Biochemist: What surface does this 64-residue minibinder cover on epoxyqueuosine reductase QueH from Candidatus Glassbacteria?

Target: MKHLLLHSCCAPCSPYVIRKLAEEYRVTVFFYNPNIHGPAEYELRLTEIRRLCAALGVELIEGGYDPDRYFARVGPLAFSGEGGERCSECFRLRLEEACQVARQIGASVVATTLSVSPHKKTRQINSQGRSAAGKYEGLAFLEADFKKKEGYRISCELSREYGFYRQNYCGCIFSKAESERRDNTDPAPPRG

Starting binder: QYEYYSKDSYKFFENLAEIFEKQGNSSLAKKFREIIKKYKEKYGERLTWDEMFDLFLEFLNLAQ

Structure prediction before any mutation:
């Protein structure tokens, strides 16, 4: 089987994707999310992916907590809206690191769980992944929309079985601030 | 071990001020730098994660 490095944005997005890819690939999970604001939230999410990978018997590579690199990359785009240029750069940063690690371990394919969330644009994610993998001969980015074919619903159901923290924002300081501003000025229904 | 946000807690915020200065919005850049100075006087050279978030909210409020 080809060796695939799976960038995982979070534990709840991962069980369905891991199971599906393991049918065709040797899967190594890579956790690298420097966008997560604060060590408490980071450690919570890291602990969950550690537990998931242990339960599934899947290798996990931890990319380290690197928030300074995140802020250096997204700072010029700080005031773009959610899903805009800032988020595209955030995806690029994470997928570039995933492709570099894939090269280091001899994987030939990279994928990501970023496209499982209904709040993230699959085309934007696939564009960044394709570009990042294209820097390396023999490395391909698996362009997929894992939220299709009930993927998002199945991922939510598996997340409940594992008892994962249900995330209501992507983890970054910008999403955190937007959530708190809405709560202070117009209490809108929670977003899942 | 992660009590403080960064060894250089103000770098991100100073870079934001510089971006607005270079874009011709010197009034906003000045307001950003005044708040940075206020935080340095109150909290010193390093910010906790909560203090960093509060500073970020102040920047967002000014940028509206």
């Amino acid at each position: 089987m080809k060796h695939l490095l799976l960038h995982s944005c979070c534990a709840p997005c991962s069980p369905y994707v891991i199971r599906k890819l393991a049918e065709e690939y040797r899967v190594t999970v890579f956790f690298y999310n420097p966008n997560i604001h604060g060590p408490a939230e980071y450690e919570l999410r890291l602990t969950e992916i550690r537990r998931l990978c242990a339960a599934l018997g899947v290798e996990l590579i931890e990319g380290g907590y690197d928030p300074d690199r995140y802020f250096a990359r997204v700072g010029p785009l700080a005031f773009s809206g959610e899903g805009g240029e800032r988020c595209s750069e955030c995806f690029r940063l994470r997928l570039e690191e995933a492709c570099q690690v894939a090269r280091q371990i001899g994987a030939s394919v990279v994928a990501t769980t970023l496209s499982v969330s209904p709040h993230k644009k699959t085309r934007q994610i696939n564009s960044q992944g394709r570009s990042a993998a294209g820097k390396y001969e023999g490395l391909a980015f698996l362009e997929a929309d894992f939220k299709k074919k009930e993927g998002y619903r199945i991922s939510c159901e598996l997340s409940r079985e594992y008892g994962f923290y249900r995330q209501n924002y992507c983890g970054c300081i910008f999403s955190k601030a937007e959530s708190e501003r809405r709560d202070n000025t117009d209490p809108a229904p929670p977003r899942g | 071990q992660y009590e403080y946000y960064s060894k250089d807690s103000y770098k991100f915020f100073e870079n934001l001020a510089e971006i607005f200065e270079k874009q011709g919005n010197s009034s906003l850049a000045k307001k950003f730098r005044e708040i940075i100075k206020k935080y340095k006087e109150k909290y010193g050279e390093r910010l906790t994660w909560d203090e960093m978030f509060d500073l970020f909210l102040e920047f967002l409020n000014l940028a509206q």

Structural biologist: A largely hydrophobic patch. Binder W49 sits against target H37, G38, P39, Y65 and P67. The binder's first helix covers target F71 to F79, and its third meets target I173 to E180. All structures and binding effects here are inferred by computation, not observed.

Biochemist: Would you expect F12L/F53H/F56L/L57E to help the binder engage?

Structural biologist: No, it should hinder engagement. Positions 53, 56 and 57 all lose target A177. E57 pairs with target R181 but lies near target E180, which may repel it.

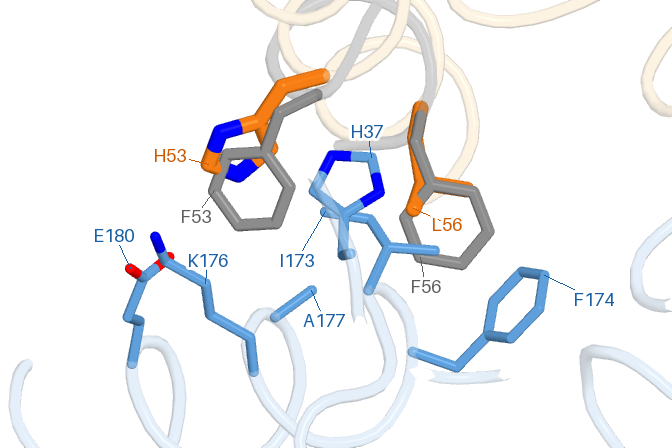
F53H/F56L near target I173, F174 and A177, with old side chains gray, new ones orange and target residues blue. In every panel, a dashed line is a polar contact in that particular model; the description keeps to bonds found in a majority of the models.

Biochemist: Is the Y5W/F53M/L60F mutant predicted to be the better binder?

Structural biologist: No, predicted comparable. W5 keeps target F71. M53 gives up target A177 and E180 while F60 picks up A177, perhaps an even trade.

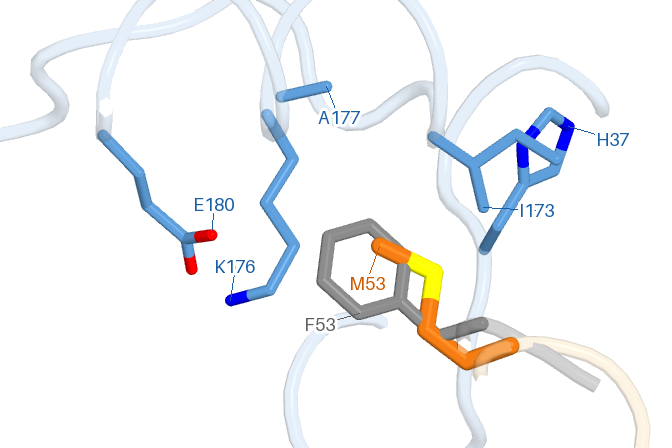
F53M near target I173, K176, A177 and E180.

Biochemist: Does F12A/F56V/L57E make it bind better?

Structural biologist: No, predicted binding is worse. A12 loses target G75, V56 loses target A177, and E57 only grazes A177. The smaller side chains at 12 and 56 probably leave the interface underfilled.

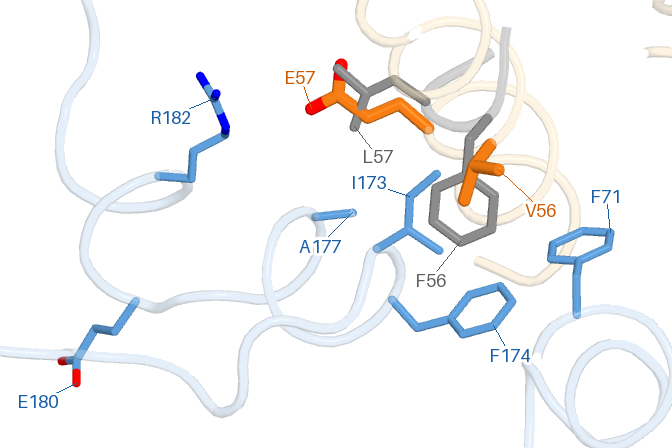
F56V/L57E near target I173, F174 and A177.

Biochemist: What happens to binding with F20Y/F53M/F56Y/Q64R?

Structural biologist: It likely goes down. M53 loses target E180, and R64 loses a glancing contact with target R181. Yet Y20 keeps target F79, and Y56 adds F79 and a hydrogen bond to the target's A78 backbone, so the contacts don't readily explain the decline.

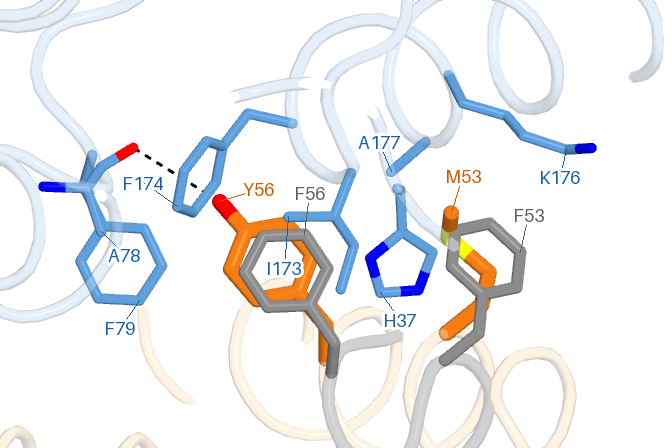
F56Y/F53M near target A78, F79, I173 and A177.

Biochemist: Is Y2F/S6N/F56A/L60Y better, worse or the same as the current lead?

Structural biologist: Predicted worse. F2 loses target Y65, A56 loses target A177, and binder M52 comes off target H37 and F71. A hydrogen bond from Y60 to target E178 apparently cannot compensate.

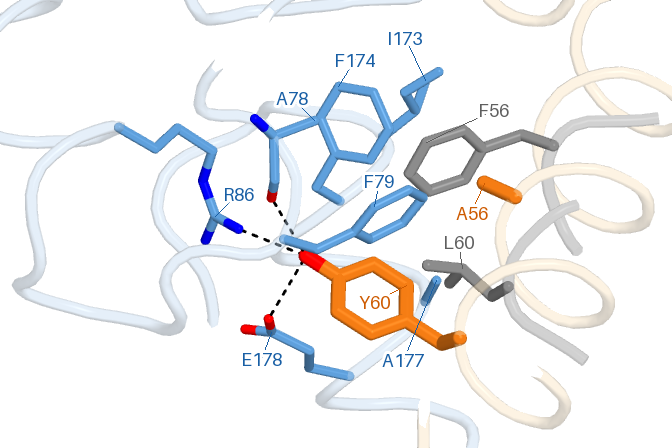
L60Y/F56A near target F79, A177 and E178.

Biochemist: How would binding shift with Y5E/I19V/W49L/F56V?

Structural biologist: It would likely weaken greatly, and no reliable bound arrangement emerges. All four interface side chains shrink, three losing aromatic rings, including W49 against the target's loops. Lost hydrophobic coverage is plausible, but no single replacement can be blamed.

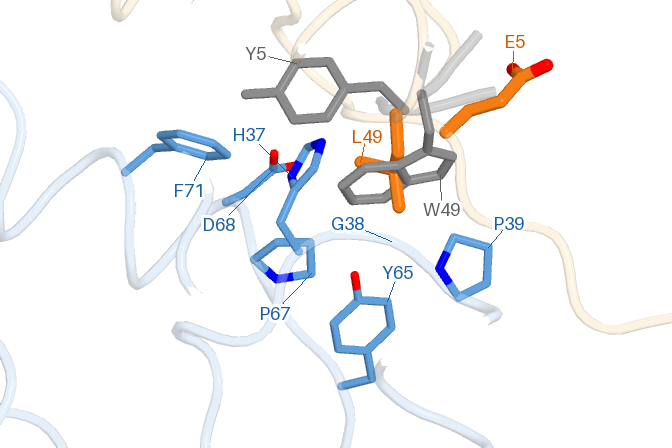
W49L/Y5E near target H37, P39, Y65 and F71.

Biochemist: Would you expect S6G/L16Y/F53Y/A63M to help?

Structural biologist: No, predicted engagement seems unaffected. Y16 adds hydrogen bonds to the target backbone from G75 to F79, and Y53 to target A177 and E180, while L57 loses A177. Taking hydroxyls out of water may cost what those bonds return.

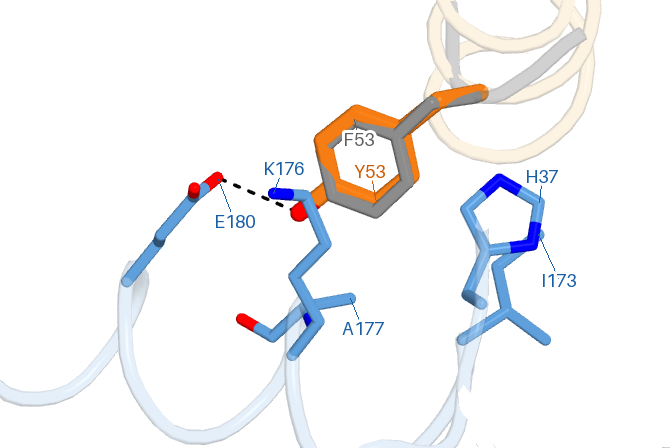
F53Y near target K176, A177 and E180.

Biochemist: Is Y5R/F53D/L60D predicted to be the better binder?

Structural biologist: No, predicted far worse, with no dependable placement. Charges replace side chains that cover target F71, I173 and F79. Burying them is probably costly, and target E180 may repel D53.

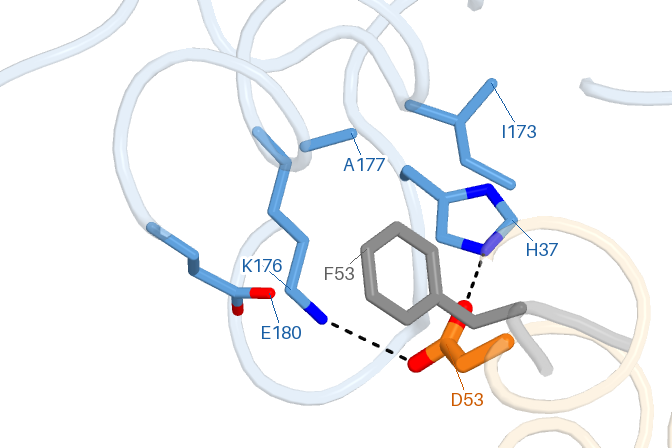
F53D near target I173, K176 and E180.

Biochemist: Does Y5E/F12Y/F20D/M52V improve binding?

Structural biologist: No, it is expected to bind worse. Y12 keeps its predecessor's contacts, but E5 leaves target F71, D20 leaves target F79, and V52 retains only target H37. Carboxylates are presumably poor partners for those aromatic rings.

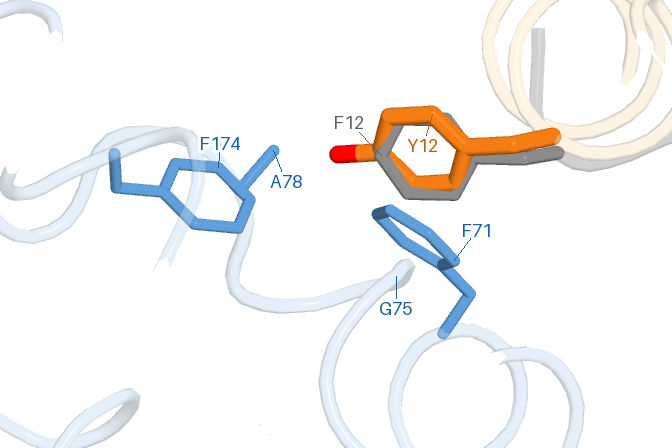
F12Y near target F71 and G75.

Biochemist: What happens to binding with L16F/F20W/F53H?

Structural biologist: It likely drops sharply. F16 keeps target F79, but W20 hardly reaches it, perhaps through crowding. H53 loses target A177 and swaps packing against target E180 for a hydrogen bond. These changes only partly explain so large a drop.

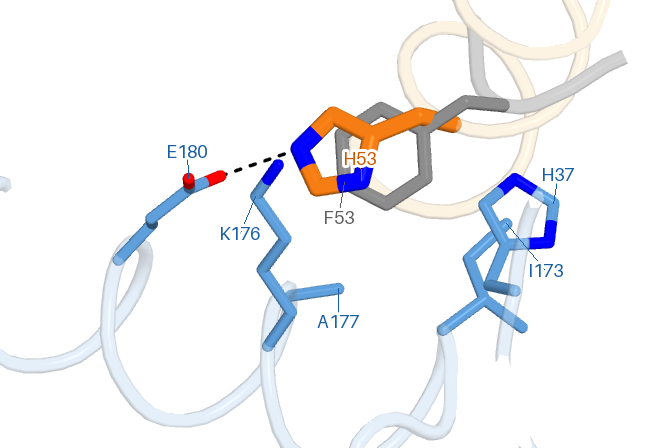
F53H near target I173, A177 and E180.

Biochemist: Is Y2E better, worse or the same as the current lead?

Structural biologist: Predicted about the same, so the starting design remains the current lead. This loop residue loses target P39 and Y65, suggesting those contacts contribute little.

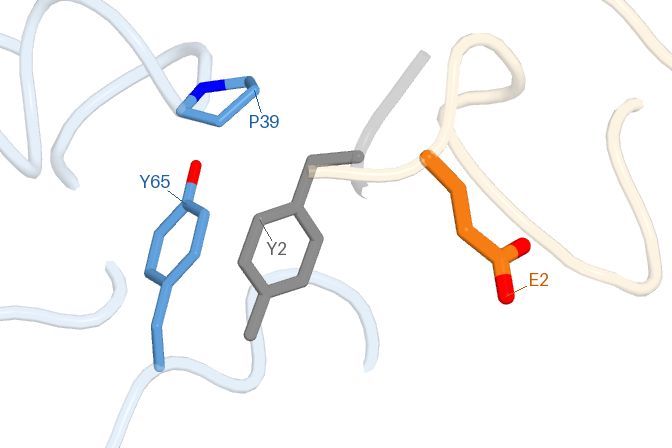
Y2E near target P39 and Y65.

Biochemist: How would binding shift with F56Y alone?

Structural biologist: It would probably strengthen, and this mutant becomes the current lead. The ring keeps target I173, F174 and A177 and adds F79, apparently bridging two target helices. The earlier mutant containing F56Y fares worse, so companions can mask a useful replacement.

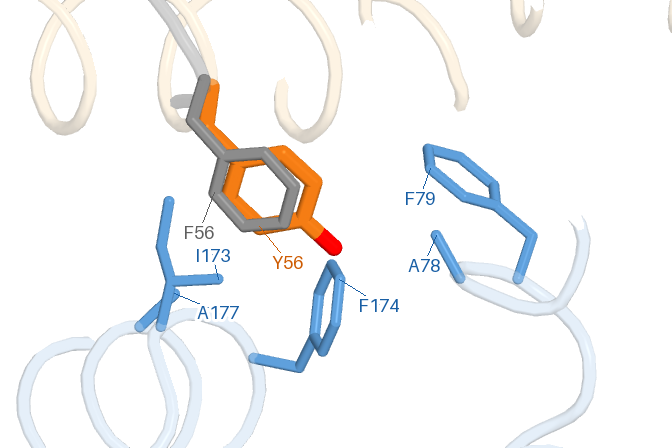
F56Y near target F79, I173, F174 and A177.

Biochemist: Would you expect adding Y10I/F12M/F32M/W49D to help?

Structural biologist: No, it should severely hinder engagement, and the modelled placement becomes uncertain. Y10 and F32 have no stable target contacts to lose. I suspect W49D, which substitutes a small charge for a broad ring against target P39 and P67, but it isn't isolated.

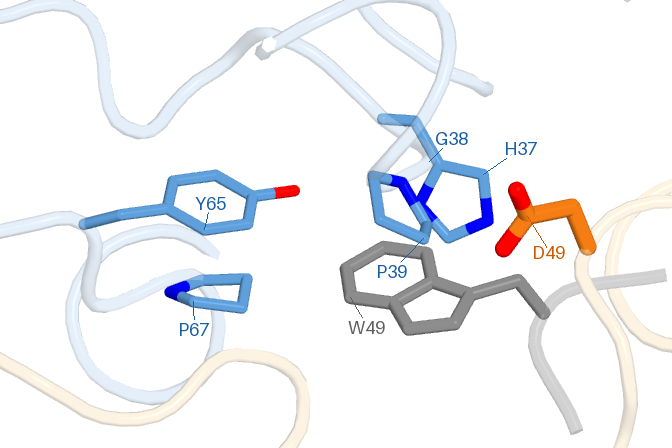
W49D near target H37, P39, Y65 and P67.

Biochemist: Is D8M/I36V/W49F predicted to be the better binder?

Structural biologist: No, predicted worse. The binder shifts, F49 trades target Y65 and P67 for I173 and K176, and binder S6 loses its hydrogen bond to target D68. M8 only brushes the target and V36 stays clear. Phenylalanine may be too small to anchor the same arrangement.

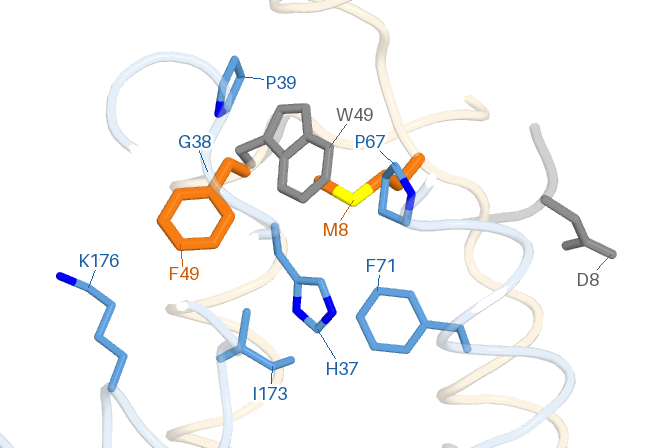
W49F/D8M near target H37, P67, I173 and K176.

Biochemist: Does E3P/D8M/F12M/A63R make it bind better?

Structural biologist: Yes, predicted binding goes up, and all four join the current lead. Unlike D8, M8 rests against target P67, D68 and F71, plausibly adding hydrophobic coverage while removing a charge near D68. M12 keeps target F71, G75 and F174, R63 keeps target F79, and P3 makes no lasting contact. The credit belongs to the set.

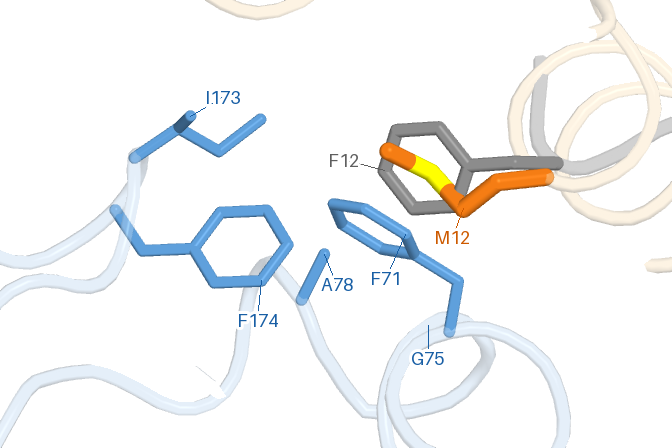
F12M near target F71, G75 and F174.

Biochemist: What happens to binding with Y5N/L16M/F53W/Y56L?

Structural biologist: It likely falls steeply, leaving no trustworthy complex. In the current lead, Y5 lies along target Y65 to D68 and hydrogen-bonds to D66, while Y56 spans target F79, F174 and A177. Removing both tyrosines may loosen two regions at once.

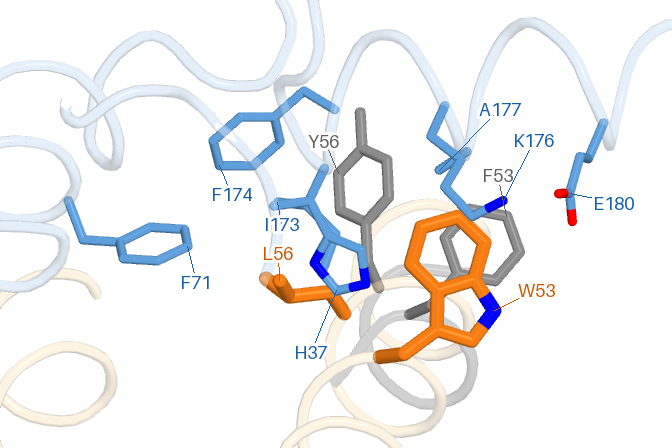
F53W/Y56L near target F174, K176 and A177.

Biochemist: Is I19L/F53L/L60F better, worse or the same as the current lead?

Structural biologist: Predicted better, and all three are kept. L19 retains target P76, L53 trades target E180 for I173, and F60 adds target R181 alongside F79. Binder L57 also regains target A177. Together they may seat the third helix more snugly.

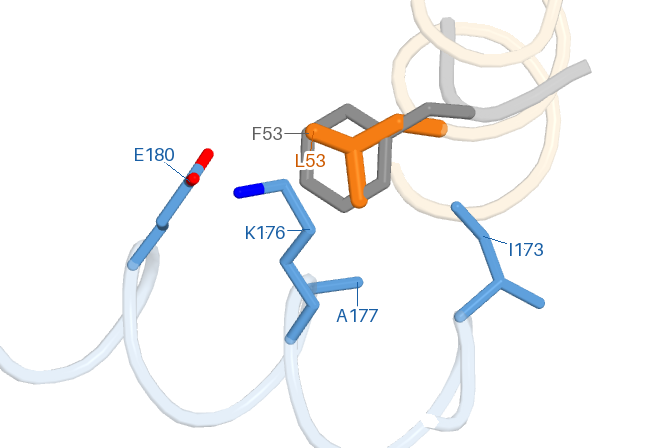
F53L near target I173, K176, A177 and E180.

Biochemist: Which design is best overall?

Structural biologist: The one carrying E3P/D8M/F12M/I19L/F53L/F56Y/L60F/A63R. It is predicted to bind far better than the start, with a confidently modelled interface.

Final binder: QYPYYSKMSYKMFENLAELFEKQGNSSLAKKFREIIKKYKEKYGERLTWDEMLDLYLEFFNLRQ

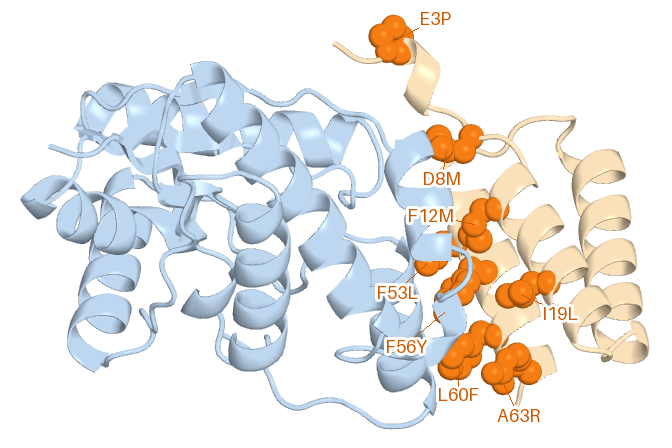
The final complex, with the target pale blue, the binder pale orange and side chains that differ from the start as orange spheres.

Biochemist: So what does this target want from a binder?

Structural biologist: The predictions favor broad hydrophobic coverage around two aromatics on the binder's third helix. One is tryptophan at 49, against target H37, G38 and P67. The other is tyrosine at 56, the only improvement isolated as a single replacement. In the final model it spans target F79, F174 and A177 and hydrogen-bonds to target E178 and the A78 backbone.

Around these, they favor binder Y5 along target Y65 to D68, methionines at 8 and 12 over target F71, and L16, F20 and F60 around target F79. Position 53 needs no ring, since leucine serves against target I173 and A177. These preferences are less certain because they come from combined replacements.

The predictions argue against shrinking 49 or 56 and against acidic side chains at 5, 20, 49, 53, 57 or 60. Extra hydrogen bonds alone do not guarantee better predicted binding.